Researcher: The target is a stress-response A/B barrel domain-containing protein from Bacillales, and the site is a mostly helical patch with adjoining loops.

The target sequence is: MYEHLVVFRFNEQYKPGNGEQLVQTLLALKDSIPGIVELTAGVNETEETENIHGYTLGLRVTFSDQEALRKYGPHPAHQHFVGLLEGIIENVVVVDYPVF

The starting minibinder, 86 residues long, is: GNLPRLSEAEAFERLADLYLRLMDARSEEEFRRVAREMLDVAARAAPKIRAAFVFMLGLVLSPRRKAIFLAYARESERRNGLPPLQ

Structure prediction before any mutation:
Amino acid sequence: MYEHLVVFRFNEQYKPGNGEQLVQTLLALKDSIPGIVELTAGVNETEETENIHGYTLGLRVTFSDQEALRKYGPHPAHQHFVGLLEGIIENVVVVDYPVF
Amino acid sequence: GNLPRLSEAEAFERLADLYLRLMDARSEEEFRRVAREMLDVAARAAPKIRAAFVFMLGLVLSPRRKAIFLAYARESERRNGLPPLQ
């Protein structure tokens, strides 16, 4: 299996309702994109407020294999989600690693 | 209005392949060649599909590759009479 972890930092155009829409769109990807074993997404609720650094939304996707991860990027459902980030995204941090 | 429009399925299939080839490019020359091909295909896709792929590449490309890609995107807009991307 292969893990894909993403945290999102948004600019000043981001509003509270954006987070809910983004989370629901991300959660729906599990049923739309082949090779997703598990997917969770949520708004950052850490008590370690000094370690947030502006990253307020997290995504975890477990893929069946690396090929599934490679095909995820250009998949139409994922492209729809990426389009919702336009105008509100400032940065992302991505970590990908194999799980044995 | 001169390029035949790709179906949605054709656009996604071709742009997905080109995306993978673009990410795998091992030289700047190869990157430039694939980028131009991708933008020529994107010009034949529905505007929303083109916008999504260009925006995604702006998020994932290094600063230098992003600058090269976006310059070609502007050139493609002029050549094909497309509206500027937001």

How do they meet?

Modeller: Every structure and outcome here is computed, not measured. On the binder's first helix, Phe12 rests on target Pro76, Ala16 and Tyr19 on Pro74, and Leu20 on Arg70, which also forms a salt bridge with binder Asp24. On the third helix, Phe53, Phe55 and Met56 cover target residues between Gly73 and Ile89.

Researcher: Would Leu59Met be a step backward for this binder?

Modeller: No, a predicted step forward, and it becomes the running best. On the third helix, leucine grazes target Val82, Leu85 and Ile89, while methionine brushes only Val82. These contacts don't explain the gain.

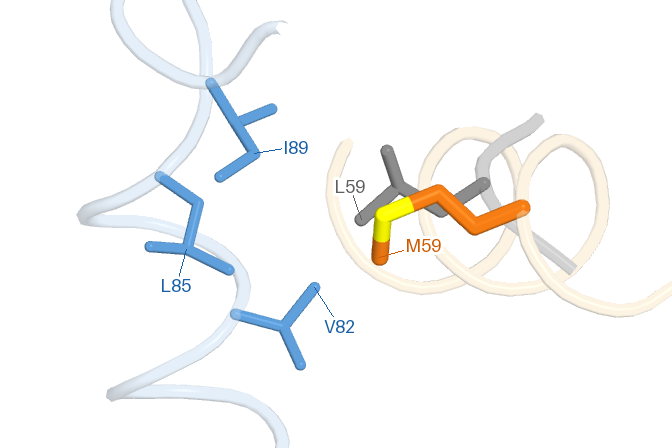
Leu59Met near target Val82, Leu85 and Ile89, with the old side chain gray, the new one orange and target residues blue. Throughout, dashed lines are the polar contacts of just the one model drawn; a bond that most other predictions lack is treated as absent in the text.

Researcher: Is it true, as my colleague thinks, that Tyr19Trp binds more poorly than the running best?

Modeller: Yes, far more poorly in the prediction. Tyrosine lies against target Pro74, but with tryptophan the binder has no reliable placement. The larger ring may not fit.

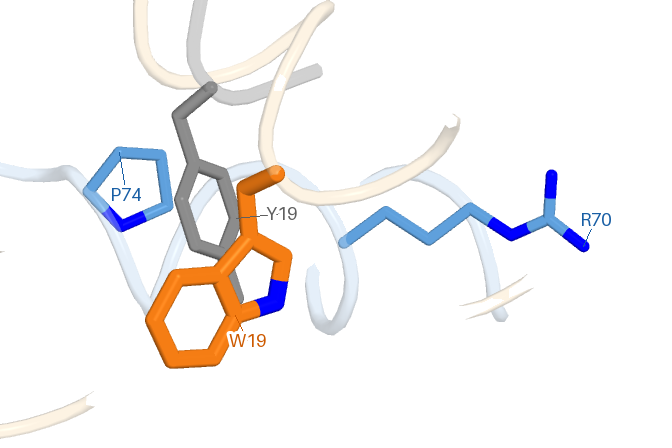
Tyr19Trp beside target Arg70 and Pro74.

Researcher: Does Tyr19Met push affinity up or down?

Modeller: Predicted affinity goes sharply down. No dependable pose emerges, perhaps because a flexible chain cannot replace a flat ring against target Pro74.

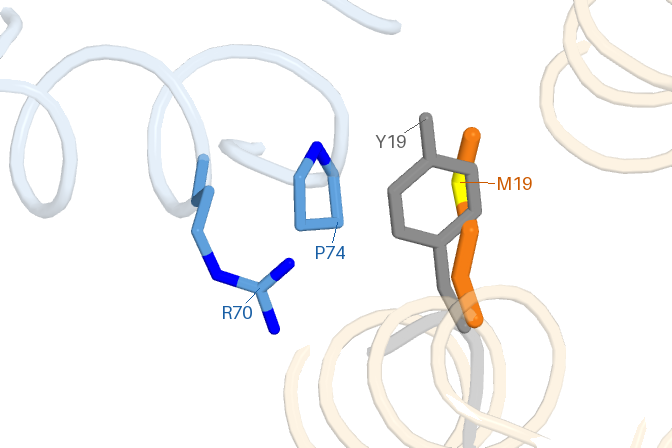
Tyr19Met, laid onto the earlier design's pose, with target Arg70 and Pro74.

Researcher: Would Phe53Gly help or hurt the interaction?

Modeller: It is expected to hurt. Phenylalanine packs against target Pro74 and Gln79 and makes a backbone hydrogen bond to Gln79, which glycine merely grazes. Binder Tyr19 gains target Gly73, but binder Phe12 loses Gln79 and Phe55 loses Ile89. Removing the ring probably leaves a gap.

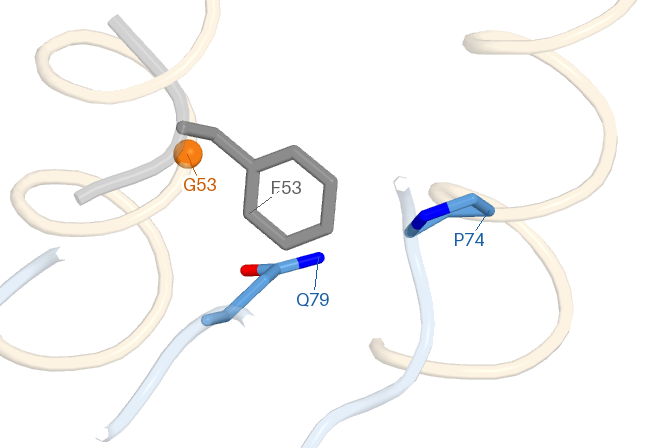
Phe53Gly with target Pro74 and Gln79.

Researcher: If Phe53Val went in, would the complex be more or less stable?

Modeller: Much less stable, as modelled. The ring that covers target Pro74 and Gln79 is gone, and the pose becomes uncertain. Valine's branching suits helices poorly, though the contacts don't show why it fares worse than glycine.

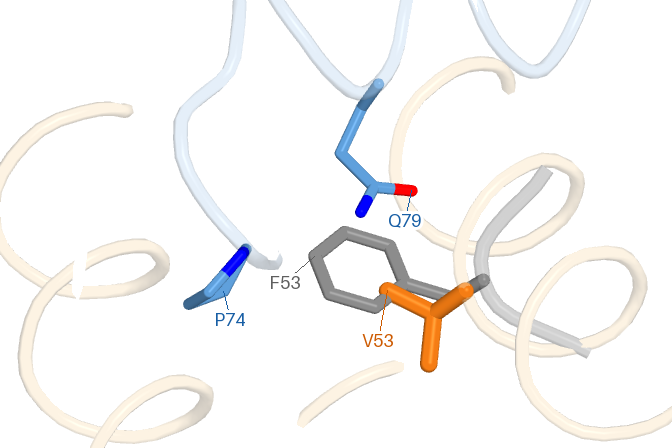
Phe53Val with target Pro74 and Gln79.

Researcher: Would Phe53Trp be a step backward?

Modeller: Yes, predicted binding worsens. Tryptophan still covers target Pro74 and Gln79, but the backbone hydrogen bond disappears, possibly because the bulkier ring shifts the helix.

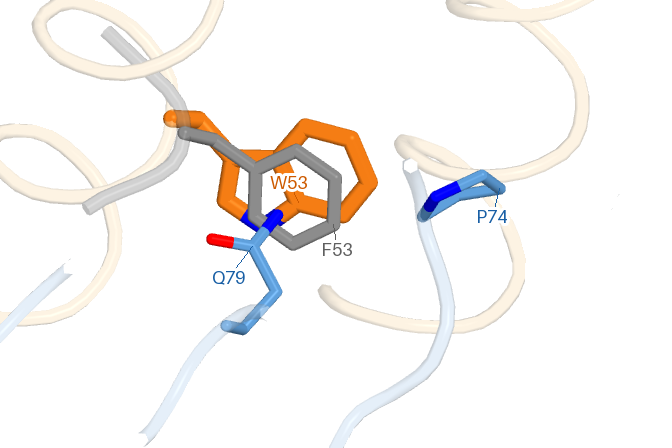
Phe53Trp with target Pro74 and Gln79.

Researcher: My colleague thinks Phe12Glu weakens binding. Is that so?

Modeller: No, computed binding is comparable, and the running best stays. Glutamate keeps the contact with target Pro76 and loses the one with Gln79, so a ring seems dispensable here.

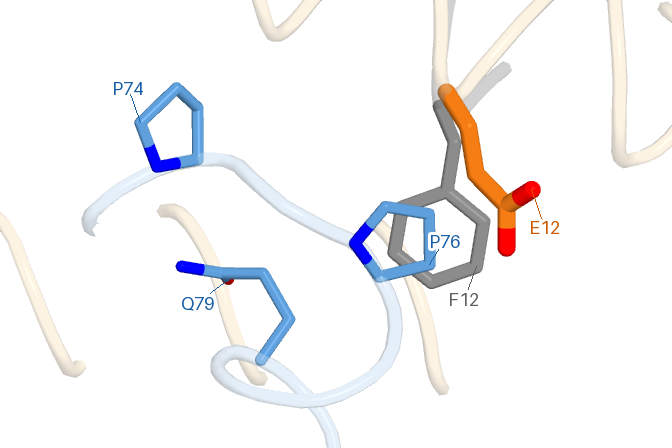
Phe12Glu near target Pro74, Pro76 and Gln79.

Researcher: Which way does Tyr19Lys move affinity?

Modeller: Far down, by prediction. Tyrosine's packing on target Pro74 gives way to no trustworthy arrangement. A charged, flexible chain is probably a poor partner for that nonpolar ring.

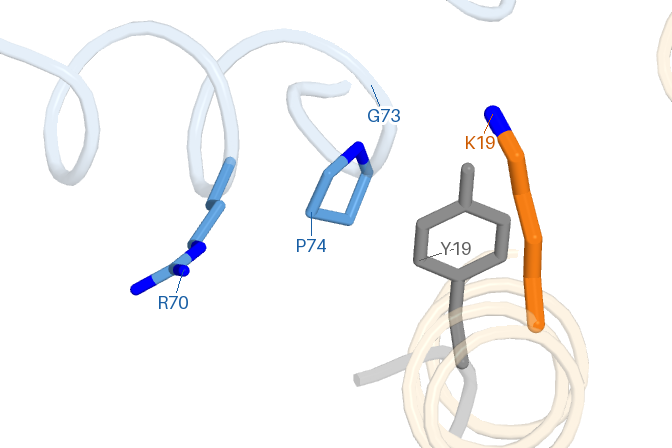
Tyr19Lys near target Arg70, Gly73 and Pro74.

Researcher: Would Phe55Lys help or hurt?

Modeller: Hurt badly, the prediction says. Phenylalanine lies across target Val82, Leu85, Glu86 and Ile89, whereas the lysine candidate cannot be placed with confidence. Despite Glu86, the patch is largely hydrophobic and likely resists burying a charge.

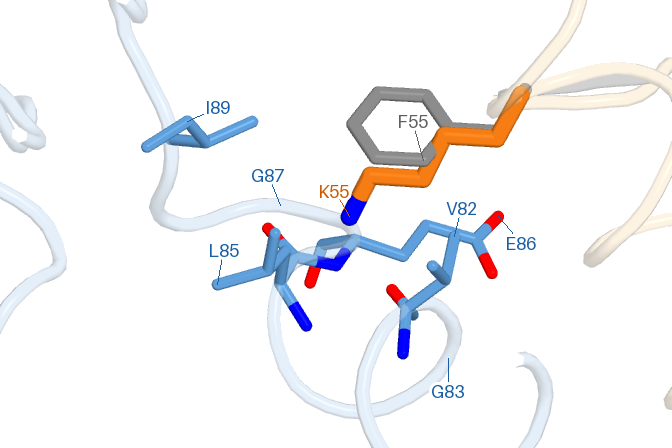
Phe55Lys, laid onto the earlier design's pose, with target Val82, Leu85, Glu86 and Ile89.

Researcher: With Met56Asp, would the complex be more or less stable?

Modeller: More stable, as modelled, and it joins Leu59Met in the running best. Methionine touches target Gly73, Gln79 and Val82. Aspartate gives up Gly73, keeps Val82 and hydrogen-bonds to Gln79, while binder Tyr19 gains target Gly73 and binder Leu20 gains Pro74. A carboxylate suits glutamine's amide, and the shorter chain may let the first helix settle closer.

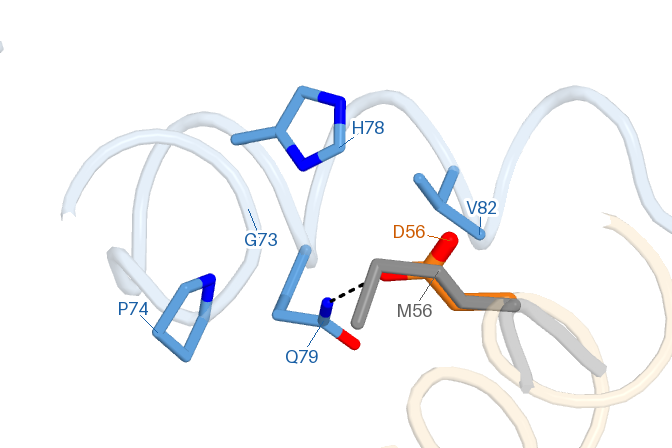
Met56Asp among target Gly73, Pro74, His78, Gln79 and Val82.

Researcher: On that background, would Phe53Trp be a step backward?

Modeller: Yes, a large one in predicted binding. Tryptophan again keeps target Pro74 and Gln79 but loses the backbone hydrogen bond, and now binder Phe55 also loses target Glu86. This interface may have less room for extra bulk.

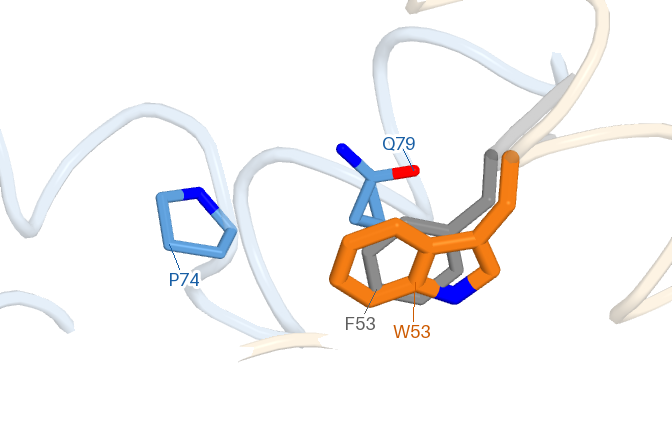
Phe53Trp beside target Pro74 and Gln79.

Researcher: Does Leu20Tyr bind more poorly than the running best, as my colleague suspects?

Modeller: Yes, the prediction agrees. Tyrosine keeps leucine's contacts with target Arg70 and Pro74 and adds Lys71, while binder Ala52 reaches target Gln79. The added contacts leave the decline unexplained.

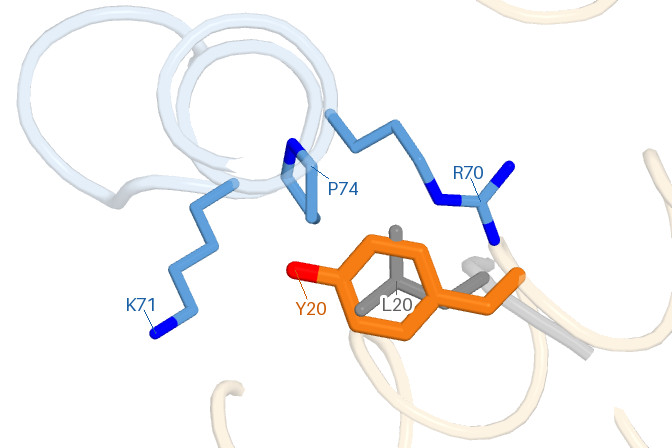
Leu20Tyr with target Arg70, Lys71 and Pro74.

Researcher: Does Phe55Ile push affinity up or down?

Modeller: Up, as computed, and the substitution is carried forward. Isoleucine holds target Val82 and Glu86 but releases Leu85 and Ile89. Binder Met59 now takes up Leu85, and binder Ala52 meets Gln79. A smaller hydrophobic residue may seat the third helix better.

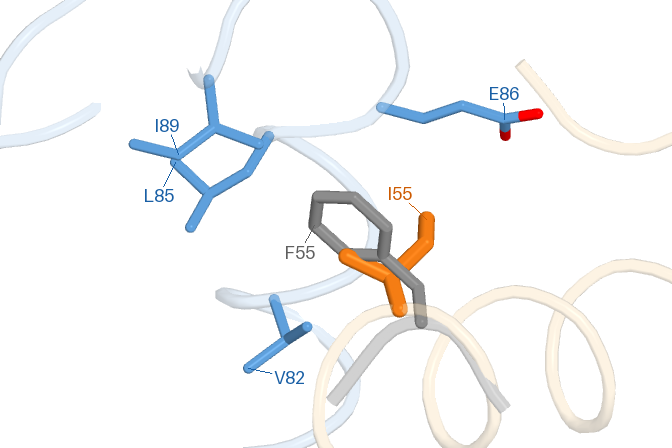
Phe55Ile with target Val82, Leu85, Glu86 and Ile89.

Researcher: Would Phe53Ser help or hurt?

Modeller: It is predicted to hurt. Serine keeps the backbone hydrogen bond to target Gln79 but loses the packing against Pro74 and Gln79, suggesting that the bond alone is not enough.

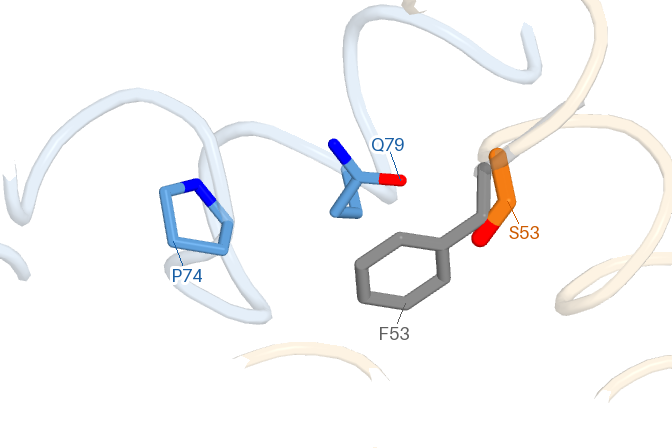
Phe53Ser with target Pro74 and Gln79.

Researcher: If Ala52His went in, would the complex be more or less stable?

Modeller: Far less stable, by prediction. Alanine, on the third helix, simply rests on target Gln79. Histidine adds a hydrogen bond to that residue's backbone and a contact with Gly83. Binder Phe12 gains Gln79 and Met59 gains Val82, but binder Leu20 leaves Pro74. The larger side chain may tilt the binder.

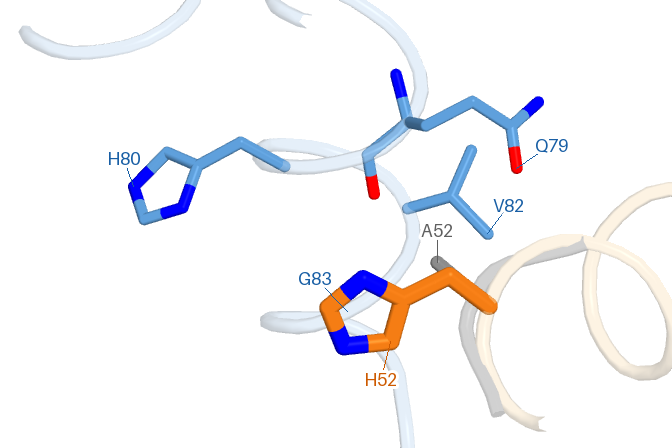
Ala52His near target Gln79, His80, Val82 and Gly83.

Researcher: Would Asp56Thr be a step backward?

Modeller: Yes, modelled binding worsens. Threonine still hydrogen-bonds to target Gln79 but loses Val82, although binder Met59 picks up Val82 and binder Phe12 reaches Gln79. A neutral hydroxyl may be a weaker partner for the amide than a carboxylate.

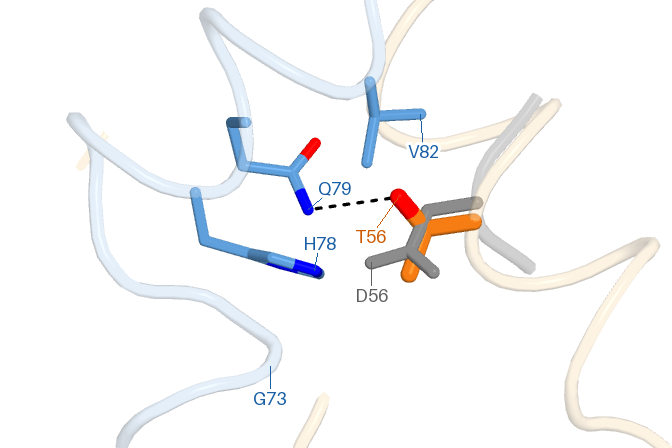
Asp56Thr near target Gly73, His78, Gln79 and Val82.

Researcher: Which candidate is best overall?

Modeller: Phe55Ile+Met56Asp+Leu59Met, which is predicted to bind far better than the start, with a confidently modelled interface.

Its sequence is: GNLPRLSEAEAFERLADLYLRLMDARSEEEFRRVAREMLDVAARAAPKIRAAFVIDLGMVLSPRRKAIFLAYARESERRNGLPPLQ

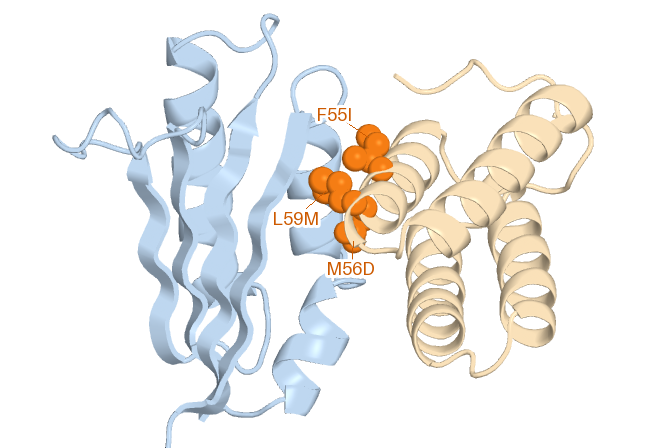
The whole final complex, target pale blue and binder pale orange, with the side chains changed by Phe55Ile+Met56Asp+Leu59Met as orange spheres.

Researcher: What does this target want from a binder?

Modeller: The predictions favor two aromatic rings against target Pro74: binder Tyr19, and Phe53, which also gives target Gln79 both packing and a backbone hydrogen bond. They prefer aspartate at binder position 56, bonding to Gln79 while touching Val82. The target's hydrophobic patch suits isoleucine at 55, against Val82 and Glu86, and methionine at 59, which ends up against Leu85 and Val92. Binder Leu20 and Asp24 cover target Arg70, though the salt bridge's contribution is untested, and position 12 tolerates glutamate.

They disfavor replacing either ring with something larger or nonaromatic, putting lysine at 55 or threonine at 56, and enlarging binder Ala52 or Leu20, even when that adds contacts.